The binder, an antibody Fv, covers a patch of strands and adjoining loops on a secretion system C-terminal sorting domain-containing protein from Cytophagales. The strands present aromatic and aliphatic side chains among charged ones, and a short loop carries a proline between acidic residues.

Target sequence: MTKDELVIFYNEPDEKVYVKVPAGLETHYQLSNLSGKILQEAVHEKALHDFDLSGLPEGIYFVIVNQDDVIRSKKIIRNLD

Starting design: VH: QVQLQESGPGLVKPSETLSLTCTVSGFSVTSYNLHWVRQAPGKGLEWLGVIYRSGRTYYNTPFTSRLTISVDTSKNQFSLKLSSVTAADTAVYYCARMDDSTLGHWGQGTLVTVSS VL: EIVLTQSPDFQSVTPKEKVTITCRASQSVDFFLHWYQQKPDQSPKLLIKHATELESGIPSRFSGSGSGTDFTLTINSLEAEDAATYYCQQSVNFPLTFGQGTKLEIK

Computed backbone of the complex, before any changes:
């Protein structure tokens, strides 16, 4: 998985974080809060995964993506205007 | 099985309040973000606002002082109220459910005409 | 506010021809660009989500491409039933916005 093939994007209108990766490889997806607690996770080979943040308080979250032992992460800032 | 249906008066007098209800079936109004969109005759689509599953609302800027979107969980309905209407508010009004950042399910729409 | 500009506004098309409709965003919408079809007196119908993903039940002659600011809806072999108005829509920022629409008619 190259940097150009990974997209992690928090979409405020539906309150979801979308993760796009190359399809066909088993990928482990995790969403955690600032304290490191895993709030959501999934494992599959699909190119698109989402995390639903609705109902979570505003604050800092981390998305962790592990594909073929390559780990990438991104900080997500949830701001409720 | 998922269905949305708009209802309300088709004719509203200027300066009065336009009031519409969307009745849904096949899902709970508390489980999805729910939107109102309108379309003036012969014109494009205009997004009005959303009510989140949490009850929080966000309105398109021109409507922030006139628009209220609310939910009635006991009737599995959500509603729109638009105050101080003018002829510019004549449109077909749609309710819609958001799925995966898209508006995948729409009501059939109801025409509201603002005329004296 | 993100402005979506479609081209063309109107096109008269012979059946079985390839049709291309473009949508340009005033700022990046990443892959959060969706296409809808609206026939006269009907509600909009989702065709393409996330720029390229064909919605279930939509014929394979429809396809979407692009990312960022430049997007294309393609109808590979136009059918008479495809006469409609087509809208792009972004969902990356509030307010949600639609393109002005592209009306397709059959010659």
């Amino acid at each position: 998985m190259t940097k150009d093939e990974l997209v992690i994007f928090y979409n405020e209108p539906d309150e979801k974080v979308y993760v796009k990766v190359p399809a066909g490889l088993e990928t482990h997806y995790q969403l955690s809060n600032l304290s490191g607690k895993i709030l959501q996770e999934a494992v599959h080979e699909k190119a698109l995964h989402d995390f639903d943040l609705s109902g979570l308080p505003e604050g800092i979250y981390f998305v962790i993506v592990n594909q073929d032992d390559v780990i990438r992460s991104k900080k997500i800032i949830r701001n409720l205007d | 099985q998922v269905q949305l249906q708009e209802s309300g008066p088709g004719l509203v007098k200027p300066s009065e309040t336009l009031s519409l209800t969307c009745t849904v079936s096949g899902f709970s109004v508390t489980s999805y973000n729910l939107h109102w969109v309108r379309q003036a005759p012969g014109k494009g689509l205009e997004w009005l606002g959303v009510i989140y599953r949490s009850g929080r609302t966000y309105y398109n800027t021109p409507f922030t002082s006139r628009l209220t979107i609310s939910v009635d969980t006991s009737k599995n309905q959500f509603s729109l109220k638009l105050s101080s209407v003018t002829a510019a508010d004549t449109a077909v009004y749609y309710c819609a459910r958001m799925d995966d950042s898209t508006l995948g399910h729409w009501g059939q729409g109801t025409l509201v005409t603002v005329s004296s | 506010e993100i402005v979506l500009t479609q081209s063309p506004d109107f096109q008269s098309v012979t059946p079985k021809e390839k049709v291309t409709i473009t949508c340009r965003a005033s700022q990046s919408v990443d892959f959060f660009l969706h296409w809808y079809q609206q026939k006269p007196d009907q509600s909009p119908k989702l065709l393409i989500k996330h720029a390229t993903e064909l919605e279930s039940g939509i014929p394979s002659r429809f396809s979407g491409s692009g990312s960022g600011t430049d997007f294309t809806l393609t109808i590979n072999s136009l059918e008479a039933e495809d006469a409609a108005t087509y809208y792009c829509q972004q969902s990356v920022n509030f307010p949600l916005t639609f393109g002005q629409g592209t009306k397709l008619e059959i010659k």

All structures and effects on binding described here are computed, not measured. Numbering runs sequentially along each chain; binder residues are marked VH or VL, and unmarked residues belong to the target. At the start, VH meets target Asp14, Glu15, Lys16 and Asp52, while VL lies over Phe9, Pro13, Tyr18 and Leu48.

## Round 1: VH 101

If the binder is given VH Ser101 to Ile, it will likely bind worse than the starting design. The serine's backbone hydrogen-bonds to target Asp14 and Tyr18. With isoleucine, the complex cannot be modelled reliably, so crowding by the branched side chain is only a possible explanation.

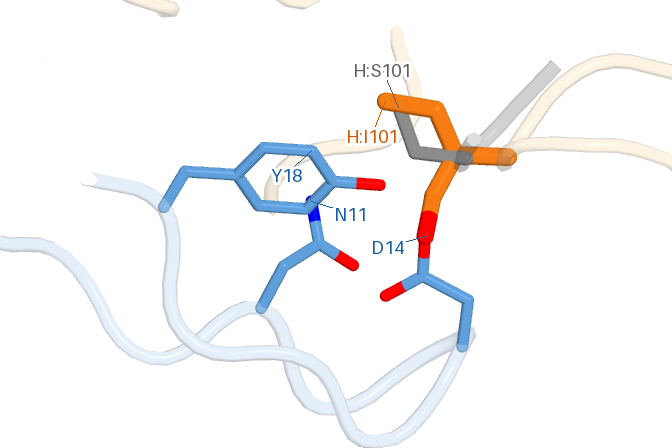
VH Ser101 to Ile, with the old side chain gray, the new one orange, and target Asn11, Asp14 and Tyr18 blue. Only one of the repeated predictions is pictured each time, with dashes for its possible hydrogen bonds; the discussion ignores those that don't recur across predictions.

## Round 2: VL 96

VL Leu96 to Val is worth a look, because it impairs predicted binding. The leucine only grazes target Pro13, and the valine variant yields no dependable structure. So faint a contact does not explain the loss.

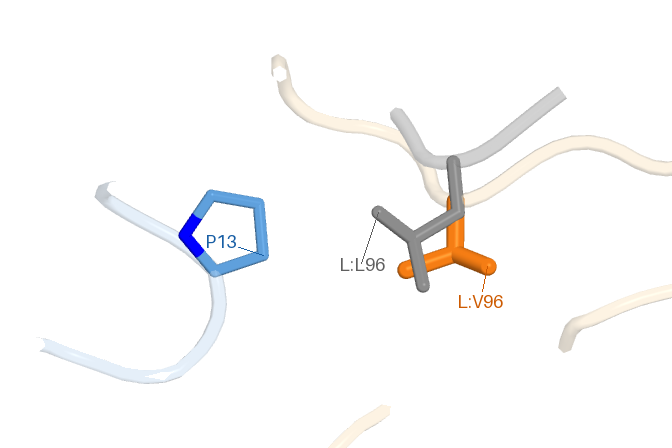
VL Leu96 to Val beside target Pro13.

## Round 3: VH 33

Once VH Asn33 to His is made, the modelled interaction is greatly strengthened. Asparagine scarcely reaches target Pro13, Asp14 and Glu15, whereas histidine rests against Asp14 and hydrogen-bonds to its backbone. The larger polar ring appears to span a gap that the amide leaves open. This replacement is carried forward.

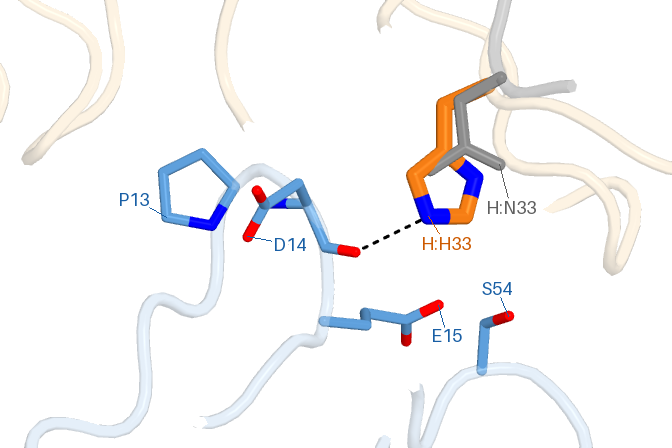
VH Asn33 to His with target Pro13, Asp14, Glu15 and Ser54.

## Round 4: VL 32

For VL Phe32 to Asn, the prediction is impaired binding relative to the best design so far. The phenyl ring lies against target Phe9, Asn11 and Tyr18, which asparagine hardly reaches, and VL Val92 also loses its contact with Phe9. A small amide is probably poor cover for this aromatic surface.

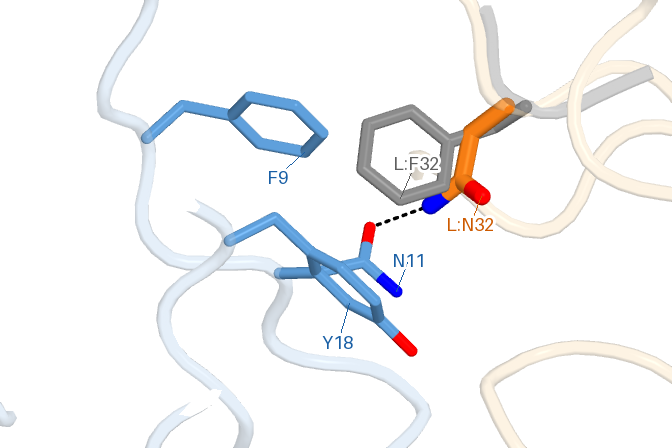
VL Phe32 to Asn with target Phe9, Asn11 and Tyr18.

## Round 5: VH 100 and VL 94

VH Asp100 to Asn with VL Phe94 to Val is expected to lower affinity. Asparagine removes a negative charge near target Asp50, but reduces the salt bridge with Lys16 to a hydrogen bond. Valine still contacts Pro13, while VH Tyr52 loses a hydrogen bond to the Glu12 backbone. Either replacement could be responsible.

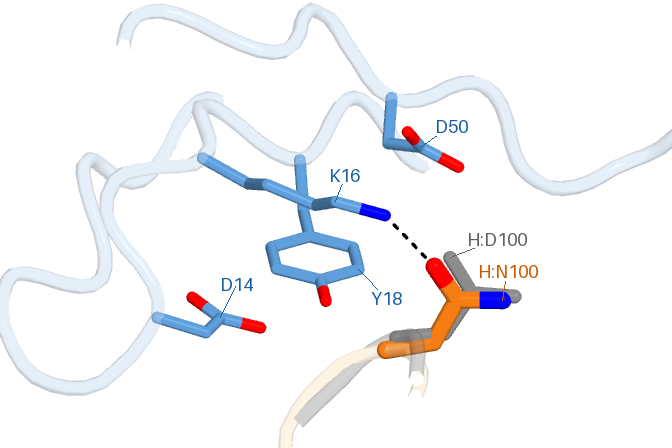
VH Asp100 to Asn with target Asp14, Lys16, Tyr18 and Asp50.

## Round 6: VH 52 and 56

Given VH Tyr52 to Ser and VH Arg56 to Lys, the binder will likely bind far worse. The tyrosine hydrogen-bonds to the backbone of target Glu12 and Pro13 and leans on Pro13 and Glu15. The arginine pairs with Glu15 and touches Leu80, though it sits near the like-charged Arg78. The variant has no trustworthy predicted arrangement, so a loosened hold on the loop remains an inference.

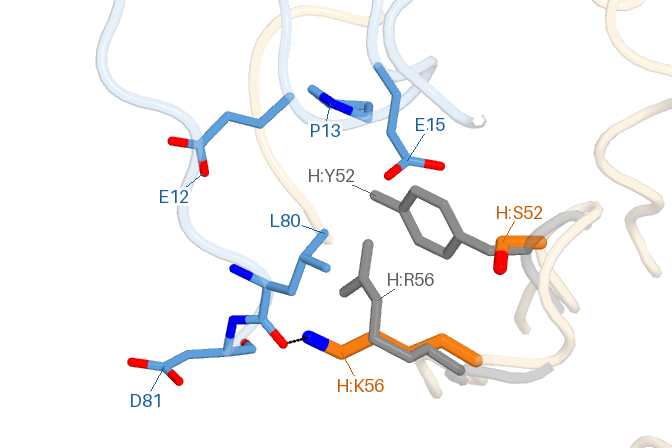
VH Tyr52 to Ser and VH Arg56 to Lys with target Glu12, Pro13, Glu15 and Leu80.

## Round 7: VH 52 and 53

VH Tyr52 to Lys with VH Arg53 to Lys merits attention, because it improves predicted binding. VH Lys52 keeps the hydrogen bond to the target Glu12 backbone, gives up Pro13 and adds a salt bridge with Glu15. VH Lys53 engages Asp52 and Ser54 as arginine does. The added charge pair plausibly helps, although neither replacement is tested alone. Both are kept.

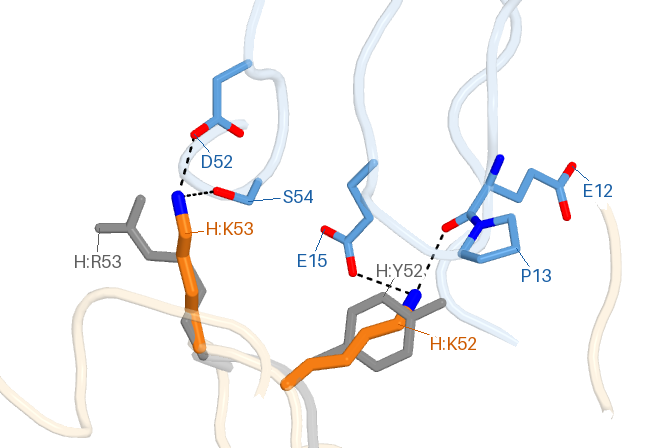
VH Tyr52 to Lys and VH Arg53 to Lys with target Glu12, Glu15, Asp52 and Ser54.

## Round 8: VL 93

Once VL Asn93 to Leu is made, the computed interaction stays about as strong as in the best design so far. Both side chains merely brush target Pro13. A salt bridge appears between VH Lys52 and Glu12 without evident benefit, and the replacement is not kept.

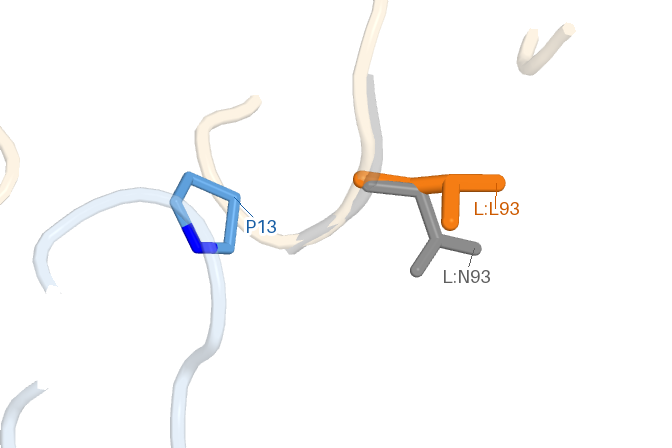
VL Asn93 to Leu beside target Pro13.

## Round 9: VH 100

For VH Asp100 to Lys, the prediction is improved binding. Aspartate pairs with target Lys16 but lies close to the negative Asp50. Lysine gives up Lys16 and forms a salt bridge with Asp50, and turning that repulsion into attraction seems to outweigh the loss. Elsewhere, VL His50 regains contact with Leu48. The lysine joins the best design so far.

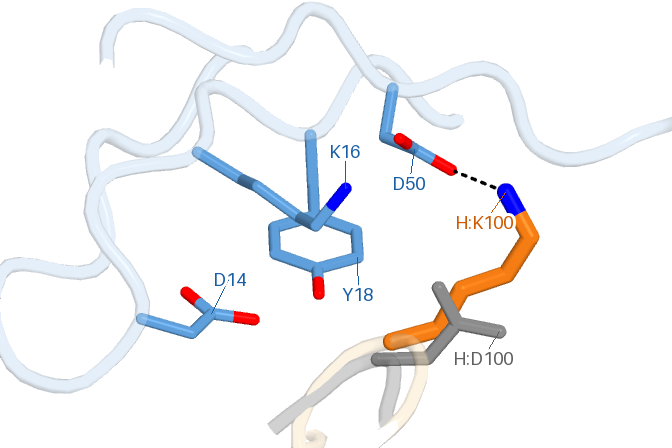
VH Asp100 to Lys with target Asp14, Lys16, Tyr18 and Asp50.

## Round 10: VH 33 and 53

VH His33 to Asn with VH Lys53 to Leu is expected to lower affinity. Asparagine forfeits the histidine's packing and hydrogen bond at target Asp14. Leucine can neither pair with Asp52 nor hydrogen-bond to Ser54. Round 3 suggests that losing histidine matters, but the leucine's share is unknown.

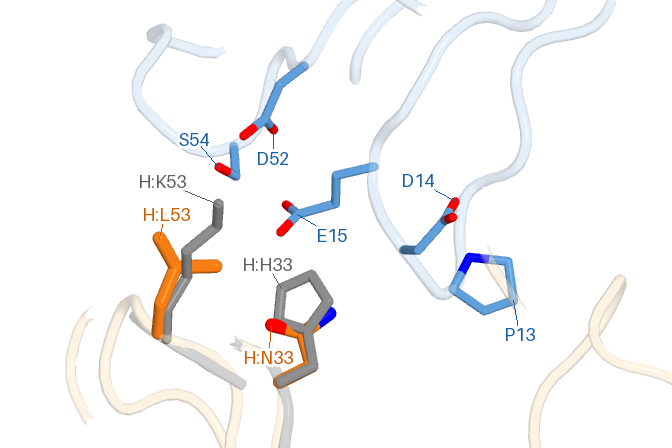
VH His33 to Asn and VH Lys53 to Leu with target Pro13, Asp14, Asp52 and Ser54.

## Round 11: VH 52 and 100, VL 32

If the binder receives VH Lys52 to Trp, VH Lys100 to Leu and VL Phe32 to Ser, it will likely bind far worse. The lysines' salt bridges with target Glu15 and Asp50 give way to tryptophan resting on Glu15 and leucine on Lys16, although VH Arg56 now pairs with Glu15. Serine touches Phe9 and hydrogen-bonds to Asn11 but loses Tyr18. Lost charge and lost aromatic cover may both contribute.

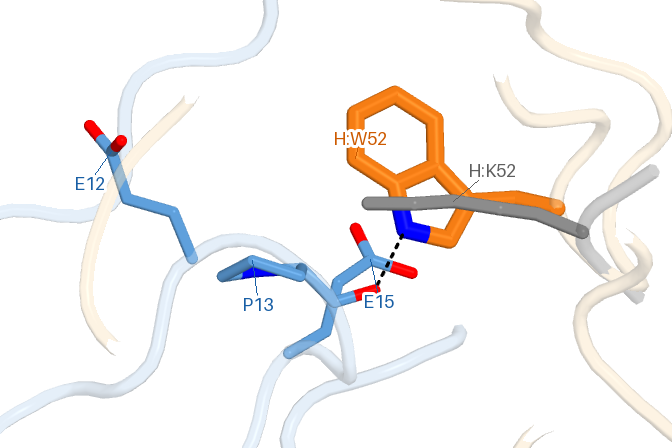
VH Lys52 to Trp with target Glu12, Pro13 and Glu15.

## Round 12: VL 32 and 91

VL Phe32 to Leu with VL Ser91 to Met is instructive, because it severely impairs predicted binding. Leucine retains contact with target Phe9, Asn11 and Tyr18, and methionine keeps the backbone hydrogen bond to Asn11 while adding contact with Pro13. However, VH His33 loses its hold on Asp14, even as other VH residues gain contacts with Glu12. The pair may shift how the target loop sits between the chains.

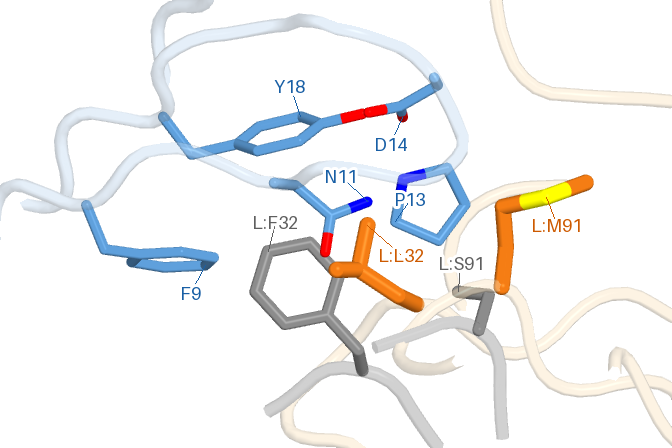
VL Phe32 to Leu and VL Ser91 to Met with target Phe9, Asn11, Pro13, Asp14 and Tyr18.

## Round 13: VL 31, 53 and 93

Once VL Phe31 to Glu, VL Glu53 to Met and VL Asn93 to Phe are made, the modelled interaction is badly undermined. VL Glu31 trades the ring's packing against target Tyr18, Lys20 and Leu48 for a salt bridge with Lys20. Methionine takes over from VL His50 against Leu48, and VL Phe93 still only skims Pro13. The new charge pair probably cannot make up for the ring, though its effect is not isolated.

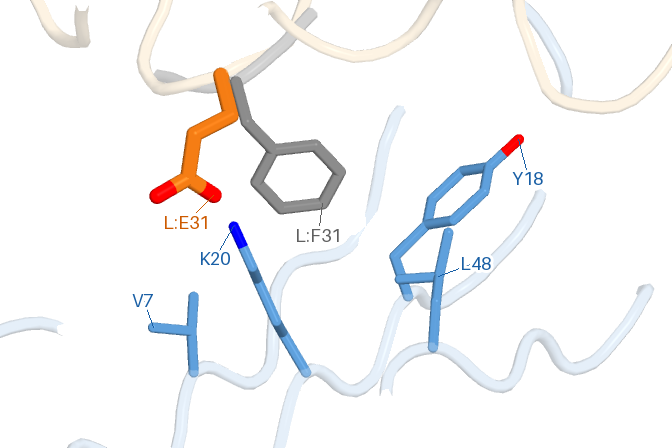
VL Phe31 to Glu with target Val7, Tyr18, Lys20 and Leu48.

## Round 14: VH 101, VL 30 and 94

For VH Ser101 to Ala, VL Asp30 to Glu and VL Phe94 to Leu together, the prediction is improved binding. Alanine preserves the backbone hydrogen bonds to target Asp14 and Tyr18 and now nestles against Asp14, while VH Asp99 gains a salt bridge with Lys16. Glutamate and leucine maintain the contacts with Phe9 and Pro13, respectively. A closer fit near Asp14 may help, but the credit belongs to the group, and all three are kept.

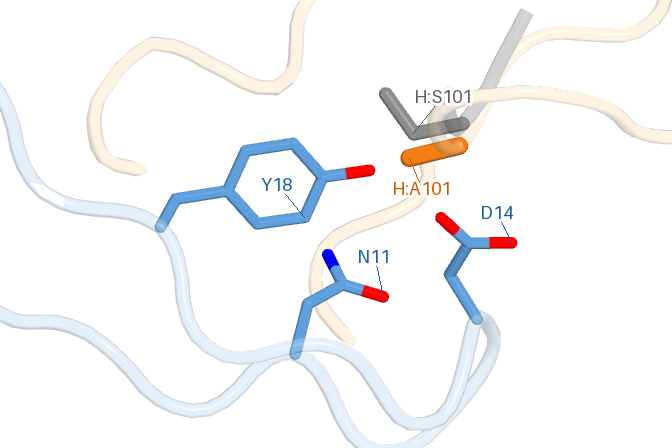
VH Ser101 to Ala with target Asn11, Asp14 and Tyr18.

## Round 15: VH 56

VH Arg56 to Gln is expected to leave affinity about the same. Packing against target Leu80 becomes a hydrogen bond to its backbone. VL His50 gains contact with Leu48, while VH Lys52 loses its salt bridge with Glu15. These changes may offset one another, and the arginine stays.

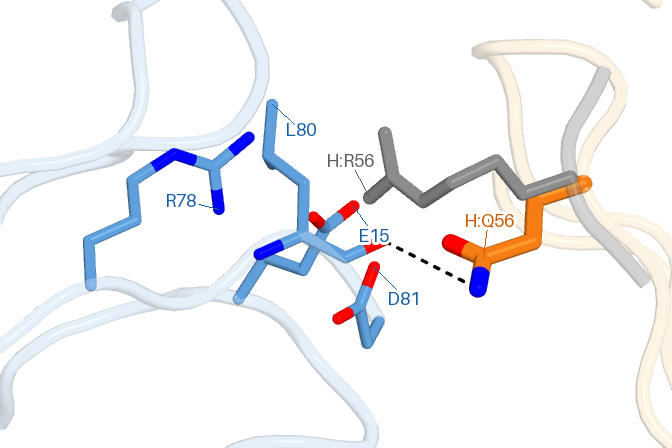
VH Arg56 to Gln with target Glu15, Arg78, Leu80 and Asp81.

## Round 16: VH 52 and 53, VL 93

Given VH Lys52 to Tyr, VH Lys53 to Thr and VL Asn93 to Tyr, the binder will likely bind much as before. The lysines' salt bridges with target Glu15 and Asp52 disappear, as does that between VH Asp99 and Lys16. In possible compensation, VH Tyr52 lies against Glu15 while keeping the Glu12 backbone bond, VH His33 hydrogen-bonds to Glu15, and VL Tyr93 reaches Phe9. These replacements are not adopted.

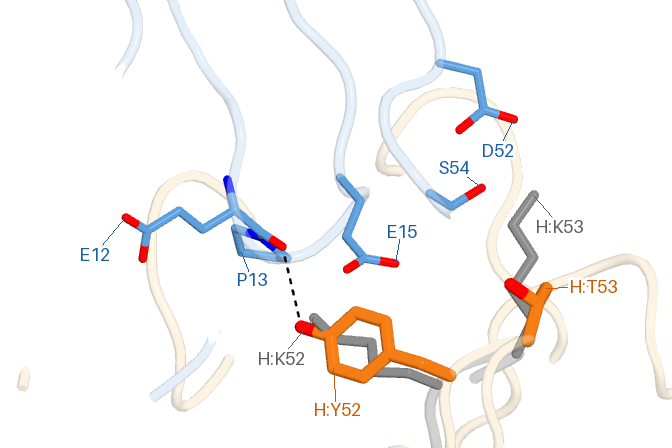
VH Lys52 to Tyr and VH Lys53 to Thr with target Glu12, Glu15, Asp52 and Ser54.

## What the predictions favor

The best design overall comes from round 14 and is predicted to bind far better than the start. It carries VH His33, VH Lys52, VH Lys53, VH Lys100, VH Ala101, VL Glu30 and VL Leu94.

Final design: VH: QVQLQESGPGLVKPSETLSLTCTVSGFSVTSYHLHWVRQAPGKGLEWLGVIKKSGRTYYNTPFTSRLTISVDTSKNQFSLKLSSVTAADTAVYYCARMDKATLGHWGQGTLVTVSS VL: EIVLTQSPDFQSVTPKEKVTITCRASQSVEFFLHWYQQKPDQSPKLLIKHATELESGIPSRFSGSGSGTDFTLTINSLEAEDAATYYCQQSVNLPLTFGQGTKLEIK

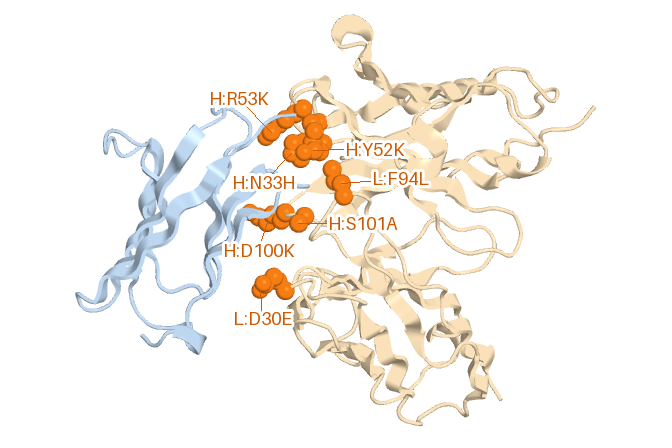
The final complex, with the target pale blue, the binder pale orange and side chains that differ from the start as orange spheres.

On VH, the predictions most clearly favor histidine at 33, against target Asp14, and lysine at 100, facing Asp50, since each helps as a single replacement. Lysines at VH 52 and 53 suit Glu15 and Asp52, although tyrosine and threonine do about as well alongside VL Tyr93. VH 101 bonds through its backbone and appears to need a small side chain.

On VL, the predictions favor phenylalanines at 31 and 32 over the surface formed by target Phe9, Tyr18 and Leu48, with serine at VL 91 beside Asn11 and leucines at VL 94 and 96 near Pro13. VL 93 and VH 56 tolerate some variation.

They disfavor isoleucine at VH 101, valine at VL 96 and a small polar residue at VL 32. Combined replacements also cast doubt on glutamate at VL 31, methionine at VL 91, and serine or tryptophan at VH 52. The favored binder offers positive charge to the acidic residues, hydrogen bonds to the loop backbone and aromatic rings to the strands.